The target is superoxide dismutase from Pseudomonadota, or possibly one domain of it.

Target sequence: MKLLCLDVPQPGARLEKYAPHIRDEVRHAWKLYKSGAMRDIYFRQDRPGVSIIAEFASVEEAREALAQFPLAKVGLIDWEIIPLGPFVNWEILFAPAETGRVGGA

Starting nanobody, numbered sequentially along the chain: EVQLLESGGGLVQPGGSLRLSCAASGRPLSMFTMAWFRQAPGKERELVSEITVSDLIKYADSVKGRFTISRDNSKNTLYLQMNSLKPEDTAVYYCNADYLYGPDMAEYWGQGTLVTVSS

Predicted structure:
């Protein structure tokens, strides 16, 4: 299943606690990218943070894998995990127009 | 360059209120984890309150229920509303900003504003 994963910086995350983990954080991201579990990763432009498009069998499998990030292991970030599915409303464009209604009103 | 300028300190009686402000320049406040620290005479600097880039807030146990941290991104200003002030709240209060992402990780401090609580 496809998932949108967003990091959530936790209280107590200070520069001196983050800095020692950054290289290993990026190395772990590279490992997931090479394995195909992470399809895309982007920096957010509305505030500091990352947006990951991931592929895992379940939300629980994604949570377990993301918890292995060094910053997550030490409690400096948490993960918001949003399972994604297809935009099923495309089907409305192909339904018969019996009452003149379109878009499911 | 990020610069932080505190204001709103002063002398107040026990039970009184003050509102501290920290005006930021150079970059939007929304890009930082923001915090208030304080240092009383002869003591180490301590965290008072923190608001993360994800809007999670933390308070020191000694100020919970009396102090409220907030920010106004339109004015690029961090606030600390201090109510029910006690003599032990007497300290220099510092504004702090941490940028924790990318190769440009940095820490910024204001010069501090003195709060004195005495009868």
């Amino acid at each position: 299943m496809k998932l949108l994963c967003l990091d959530v910086p936790q209280p107590g995350a200070r520069l001196e606690k983050y800095a020692p983990h950054i290289r290993d954080e990026v190395r772990h991201a590279w490992k997931l990218y090479k394995s195909g579990a992470m399809r895309d990763i982007y920096f957010r432009q509305d505030r500091p943070g990352v947006s990951i498009i991931a592929e895992f069998a379940s939300v629980e499998e994604a949570r377990e894998a993301l918890a292995q990030f060094p910053l997550a292991k030490v409690g400096l970030i948490d993960w918001e995990i949003i399972p994604l599915g297809p935009f099923v409303n495309w089907e409305i464009l192909f339904a018969p127009a019996e009452t003149g209604r379109v878009g499911g009103a | 360059e990020v610069q932080l300028l505190e204001s709103g300190g002063g002398l107040v009686q026990p039970g009184g209120s003050l509102r501290l402000s920290c005006a930021a320049s150079g970059r939007p406040l929304s890009m930082f984890t923001m915090a208030w620290f304080r240092q009383a005479p002869g003591k180490e600097r301590e965290l008072v309150s923190e608001i993360t880039v994800s809007d999670l807030i933390k308070y020191a146990d000694s100020v919970k229920g009396r102090f409220t941290i907030s920010r106004d991104n339109s004015k690029n200003t961090l606030y600390l509303q201090m109510n029910s002030l006690k003599p032990e709240d007497t300290a220099v209060y510092y504004c702090n900003a941490d940028y924790l992402y990318g190769p440009d990780m940095a820490e910024y401090w204001g010069q501090g504003t003195l709060v004195t609580v005495s009868s």

All structures and effects on binding described here are predicted by computation; none has been measured.

The first variant is L56T/D98E. In the starting nanobody, the initial reference, Leu56 of CDR2 rests on target Gln10 and Pro11, while Asp98 of CDR3 forms a salt bridge with target Arg14 and a hydrogen bond to the backbone of target Leu15. The pair is predicted to be severely damaging. No reliable binding pose emerges, so contacts cannot show which mutation is responsible.

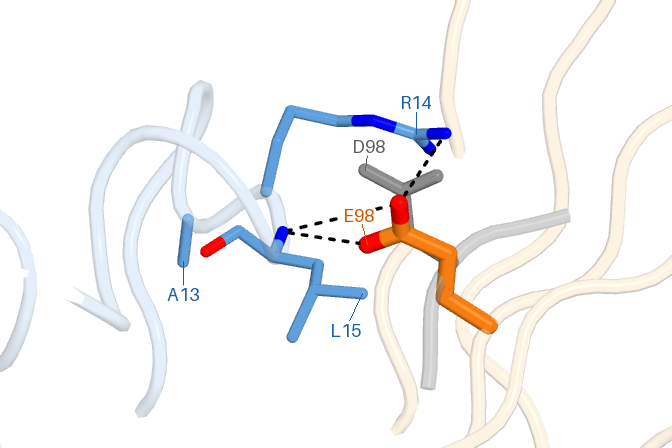
D98E, with the old side chain in gray, the new one in orange, and target Ala13, Arg14 and Leu15 in blue. Only one of the repeated predictions is pictured each time, with dashes for its possible hydrogen bonds; the description keeps to bonds found in a majority of the models.

V53M replaces a CDR2 valine that touches target Pro9, Arg47 and Pro48. It is predicted to diminish binding. Methionine keeps both prolines but leaves Arg47. Binder Thr52 and Tyr99 lose target Pro11 and Pro48, respectively, although binder Leu100 gains target Arg14. In these surroundings, the longer chain seems to disturb its neighbors without finding new surface.

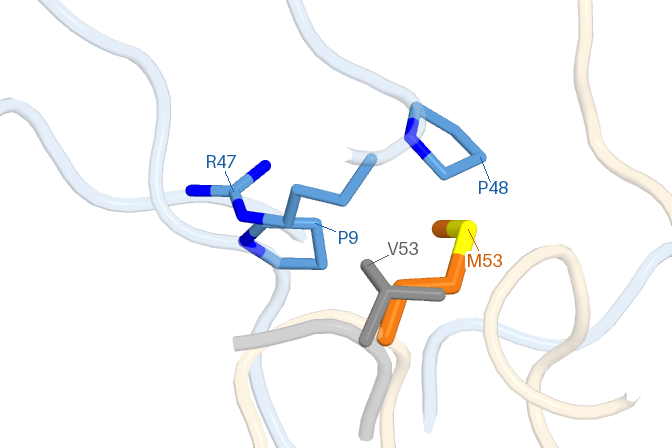
V53M beside target Pro9, Arg47 and Pro48.

M34V/D98N changes Met34 of CDR1, which has no steady target contact, and Asp98, the partner of target Arg14 and Leu15. This variant is predicted to be beneficial and becomes the reference. Val34 also stays off the target, while Asn98 keeps the backbone hydrogen bond to Leu15 without the salt bridge. Target Arg14 loses its hydrogen bond with binder Asn96 but gains contact with binder Leu100. A charge at position 98 thus appears dispensable, though neither mutation can be credited alone.

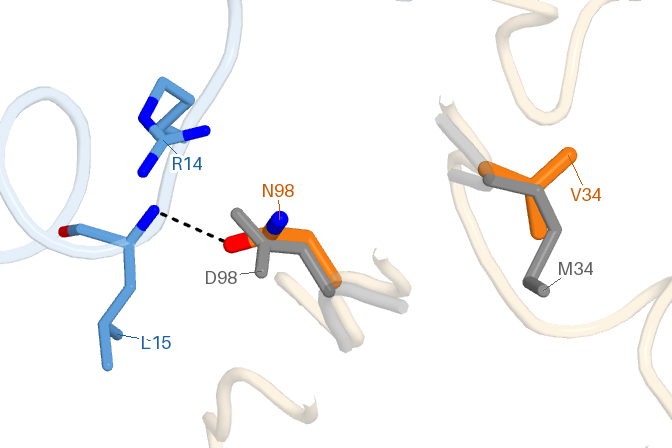
M34V/D98N with target Arg14 and Leu15.

In S30V/L56V, the residues replaced are Ser30 of CDR1, which only grazes target Arg47 and Pro48, and Leu56, which covers target Gln10 and Pro11. The combination is predicted to be deleterious. Val30 merely brushes Pro48, Val56 retains only Pro11, and binder Met105 loses target Tyr18. Valine may be too short to span the surface that leucine covers.

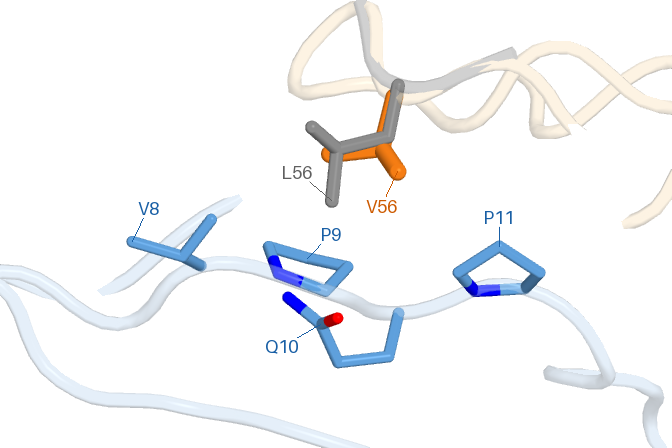
L56V against target Val8, Pro9, Gln10 and Pro11.

T33A/E50D shortens two binder side chains. Thr33 of CDR1 lightly touches target Ala13, and Glu50 of CDR2 lies against target Pro11 while hydrogen bonding to the backbone of target Gly12. Together the mutations are predicted to boost binding, and both are carried forward. Ala33 and Asp50 make the same contacts as their predecessors, while binder Val53, Tyr99 and Met105 lose target Arg47, Pro48 and Tyr18, respectively. These contacts do not explain the gain.

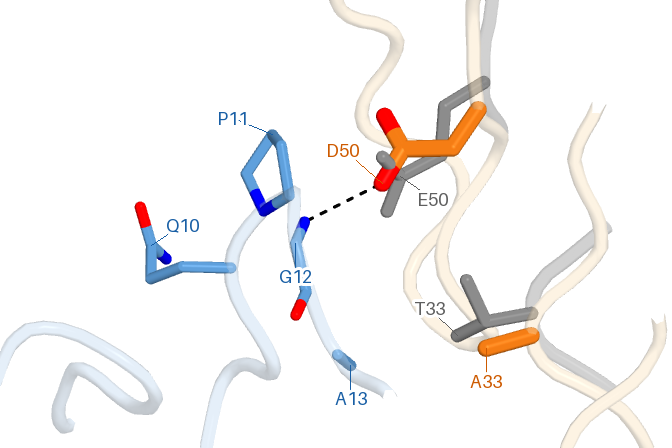
T33A/E50D near target Gln10, Pro11, Gly12 and Ala13.

V53M is now made in this reference, where Val53 touches target Pro9 and Pro48. Here it is predicted to be advantageous, and it joins the reference. Met53 holds both prolines and extends to target Ala13 and Tyr18. Binder Ala33 settles against target Ala13, binder Thr52 gains a hydrogen bond to the backbone of target Gln10, and binder Ser54 reaches target Val8. The same mutation therefore has opposite effects in two backgrounds. Perhaps the smaller residue at position 33 lets methionine reach this hydrophobic patch, although the other accumulated mutations could contribute.

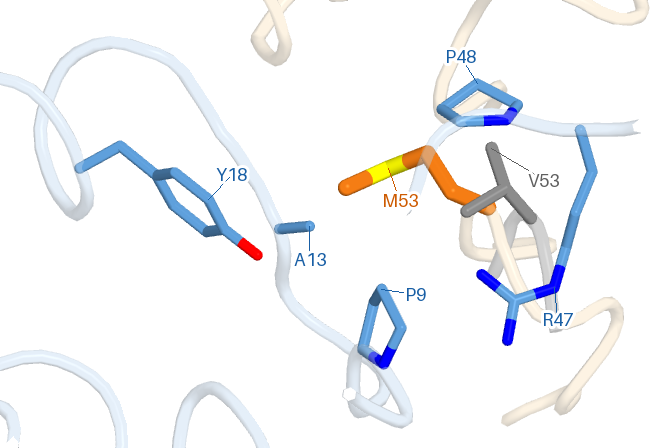
V53M among target Pro9, Ala13, Tyr18, Arg47 and Pro48.

A33S/S54T alters Ala33, which sits on target Ala13, and Ser54 of CDR2, which touches target Val8 and Pro9 and hydrogen bonds to the latter's backbone. It is predicted to diminish binding sharply. Ser33 only skims Ala13, and Thr54 exchanges the serine's contacts for target Arg47. Binder Thr52 loses its bond to target Gln10, and binder Met53 leaves target Ala13 and Tyr18. Even small additions of bulk seem able to unseat this closely fitted region.

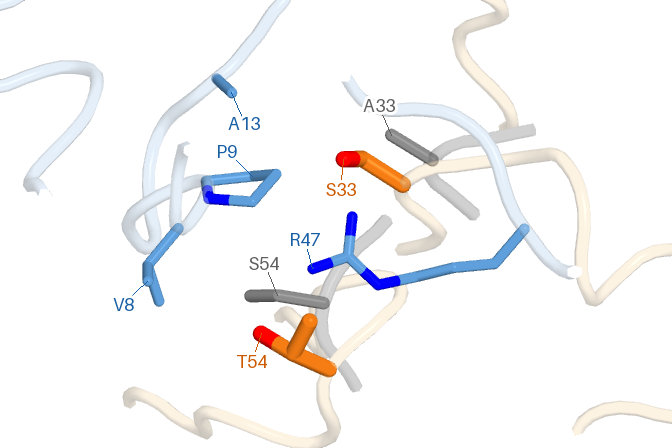
A33S/S54T with target Val8, Pro9, Ala13 and Arg47.

S54T/Y101L pairs the same change at Ser54 with replacement of CDR3 Tyr101, which hydrogen bonds to target Asp7 and lies against that residue and target Pro9, Tyr18, Phe43, Pro48 and Gly49. The result is predicted to be highly deleterious. Leu101 keeps only Phe43 and Pro48. Thr54 again turns to target Arg47, with the same losses at binder Thr52 and Met53. That recurrence casts suspicion on threonine's branched side chain, though removing the tyrosine ring and hydroxyl probably matters too.

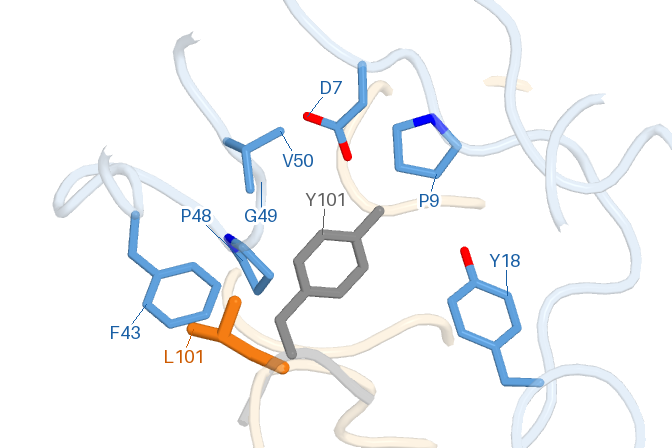
Y101L amid target Asp7, Pro9, Tyr18, Phe43, Pro48, Gly49 and Val50.

S30Q lengthens binder Ser30, which has only a glancing contact with target Pro48. The mutation is predicted to be neutral, and the reference keeps serine. Gln30 hydrogen bonds to the backbone of target Asp46, but at the rim of the interface such a bond may do little more than replace one with water.

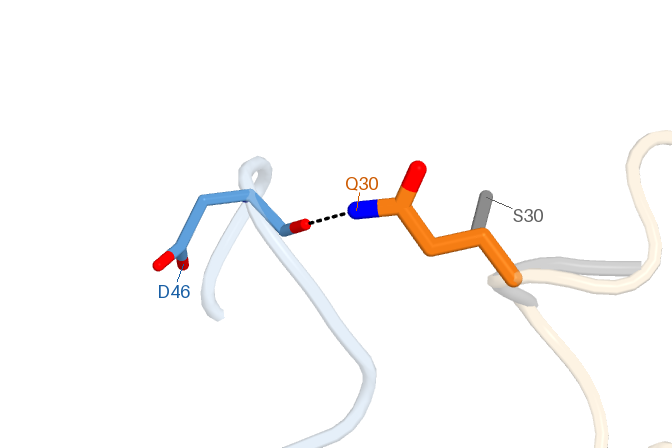
S30Q next to target Asp46.

M53W puts a large aromatic group where binder Met53 meets target Pro9, Ala13, Tyr18 and Pro48. It is predicted to be damaging. Trp53 loses Tyr18, the hydrogen bond from binder Thr52 shifts from target Gln10 to Pro9, binder Ser54 leaves target Val8, and binder Tyr101 loses its bond to target Asp7. The rigid ring probably cannot follow the surface as flexible methionine does.

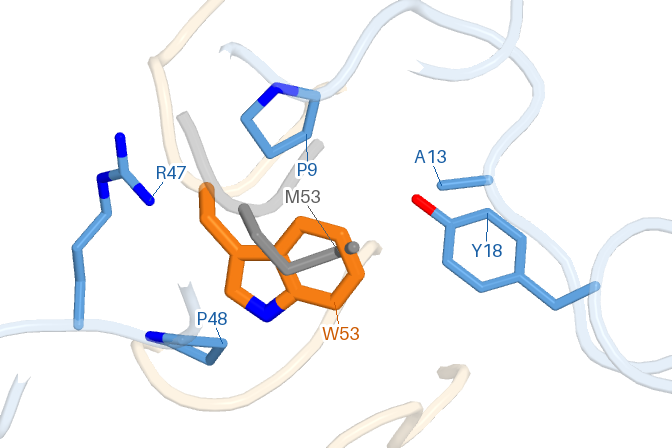
M53W with target Pro9, Ala13, Tyr18, Arg47 and Pro48.

L56M/Y101R changes Leu56, on target Gln10 and Pro11, and Tyr101, in its broad site around target Asp7, Phe43 and Pro48. These mutations are predicted to diminish binding. Met56 preserves the leucine's contacts, whereas Arg101 retains only Phe43 and adds a hydrogen bond to the backbone of target Arg44. Lost aromatic packing and the missing bond to Asp7 are the likelier causes, although neither mutation is tested alone.

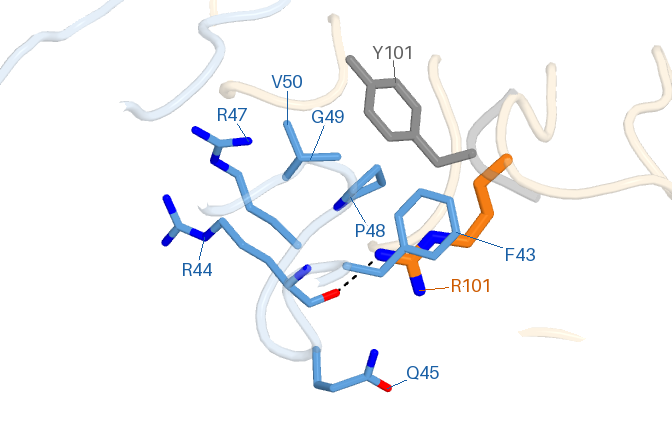
Y101R near target Phe43, Arg44, Gln45 and Arg47 through Val50.

L56F on its own enlarges the binder leucine that spans target Gln10 and Pro11. This is predicted to be strongly deleterious. Phe56 touches only Pro11, which binder Asp50 no longer lies against. Binder Thr52 loses its bond to target Gln10, and binder Met53 loses target Tyr18. Hydrophobicity alone is apparently insufficient here, since the flat ring seems to displace the rest of CDR2.

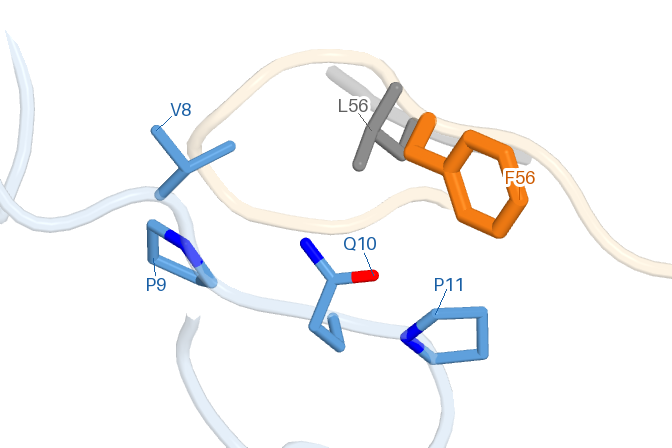
L56F beside target Val8, Pro9, Gln10 and Pro11.

S54E/Y101K introduces charges at Ser54, on target Val8 and Pro9, and at Tyr101, which bonds to target Asp7 and covers the surrounding surface. The variant is predicted to diminish binding greatly. Glu54 keeps Val8 and forms a salt bridge with target Arg47, but abandons Pro9. Lys101 touches target Phe43 and Pro48 and bonds to the backbone of target Arg44 instead of Asp7. Binder Thr52 loses its bond to target Gln10, and binder Met53 leaves target Ala13 and Tyr18. The new polar contacts seem a poor exchange for the earlier fit.

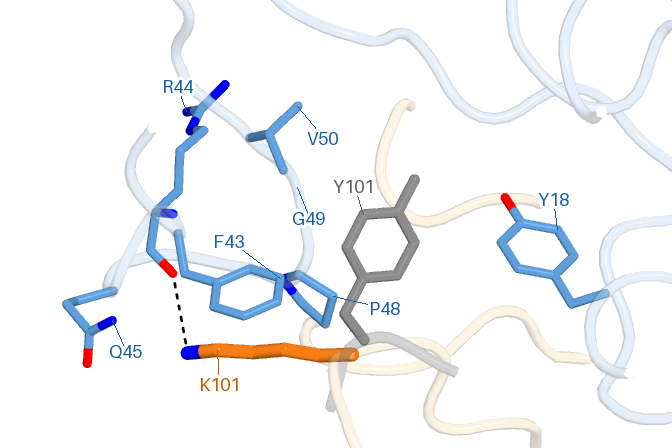
Y101K among target Tyr18, Phe43 through Gln45, and Pro48 through Val50.

T52D/L56A changes two CDR2 residues on the same target loop. Thr52 runs along target Pro9, Gln10 and Pro11 and bonds to the Gln10 backbone, while Leu56 covers Gln10 and Pro11. The pair is predicted to be very damaging. The nanobody adopts a different pose, with Asp52 against target Ala13 and Arg14 and Ala56 lacking any steady contact. Adding charge while removing hydrophobic cover plausibly releases the loop.

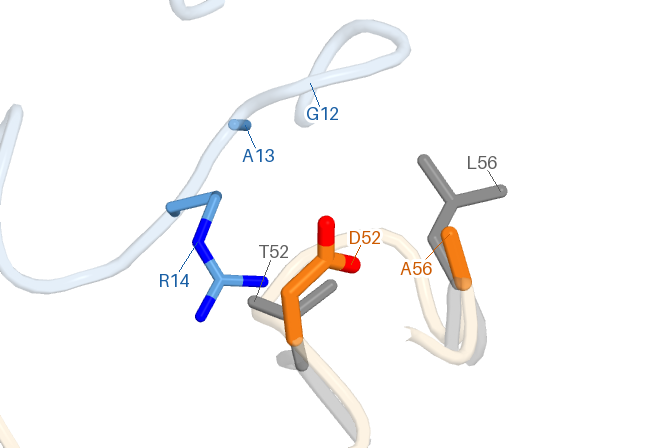
T52D/L56A with target Gly12, Ala13 and Arg14, the old binder superimposed on the new pose.

A33V adds branching to the binder alanine that rests on target Ala13. It is predicted to be deleterious. Despite its size, Val33 only brushes Ala13. Binder Met53 withdraws from target Ala13 and Tyr18, and binder Thr52 loses its bond to target Gln10, suggesting that valine crowds the space methionine needs.

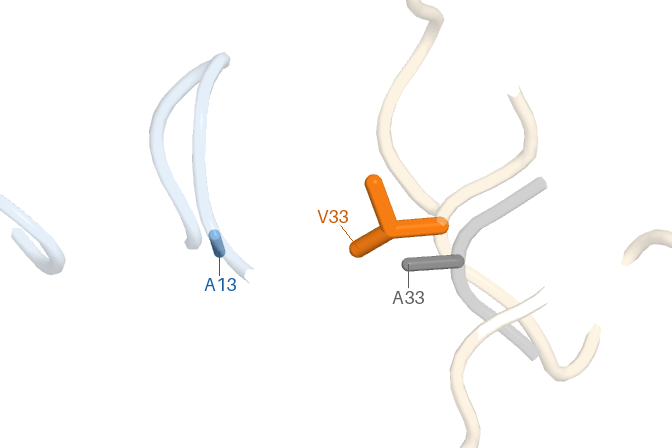
A33V facing target Ala13.

A33W places a much larger side chain at that same contact with target Ala13. The mutation is predicted to be severely damaging. Trp33 reaches target Pro9, Ala13 and Tyr18 and hydrogen bonds to the backbone of target Gln10. However, binder Met53 loses Ala13 and Tyr18, and binder Thr52 loses its own bond to Gln10. Tryptophan appears to take over surface that its neighbors were using more effectively.

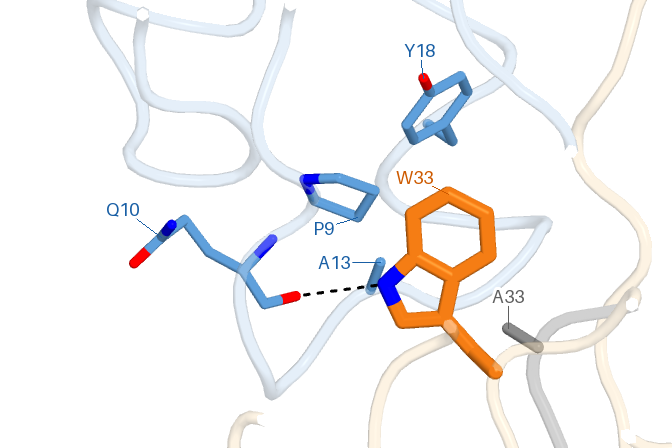
A33W with target Pro9, Gln10, Ala13 and Tyr18.

The best design overall is the reference carrying T33A/M34V/E50D/V53M/D98N. Together these mutations are predicted to boost binding greatly over the start, with a confidently modelled interface.

Final sequence: EVQLLESGGGLVQPGGSLRLSCAASGRPLSMFAVAWFRQAPGKERELVSDITMSDLIKYADSVKGRFTISRDNSKNTLYLQMNSLKPEDTAVYYCNANYLYGPDMAEYWGQGTLVTVSS

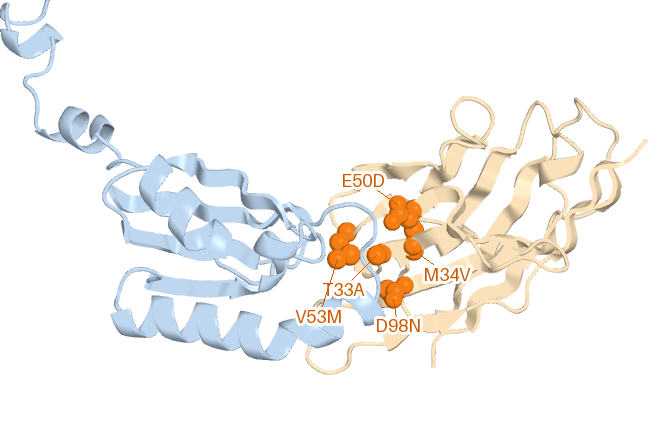
The whole final complex, with the target in pale blue, the binder in pale orange, and side chains that differ from the start as orange spheres.

The predictions favor a binder whose CDR2 closely follows the target from Val8 to Ala13. Small polar residues, binder Asp50, Thr52 and Ser54, hydrogen bond to this backbone, while binder Leu56 supplies aliphatic cover for target Gln10 and Pro11. Flexible, hydrophobic Met53 of the binder reaches target Ala13 and Tyr18, apparently provided that binder position 33 is as small as alanine.

In CDR3, the predictions favor keeping Tyr101, with its ring on the surface around target Phe43 and Pro48 and its hydrogen bond to target Asp7, though its replacements all come paired with other mutations. Neutral binder Asn98 suffices to hold the backbone of target Leu15. Binder Leu100 and Met105 add hydrophobic contact around that leucine, and binder Phe37 and Glu107 engage target Arg14, but these four positions are untested.

The predictions disfavor anything larger than alanine at binder position 33, bulky rings at 53 or 56, and combinations that shorten Leu56, enlarge Ser54 or put a charge at 52. An added hydrogen bond or salt bridge is expected to offer little when it lies at the rim or comes at the expense of the fit along the target backbone.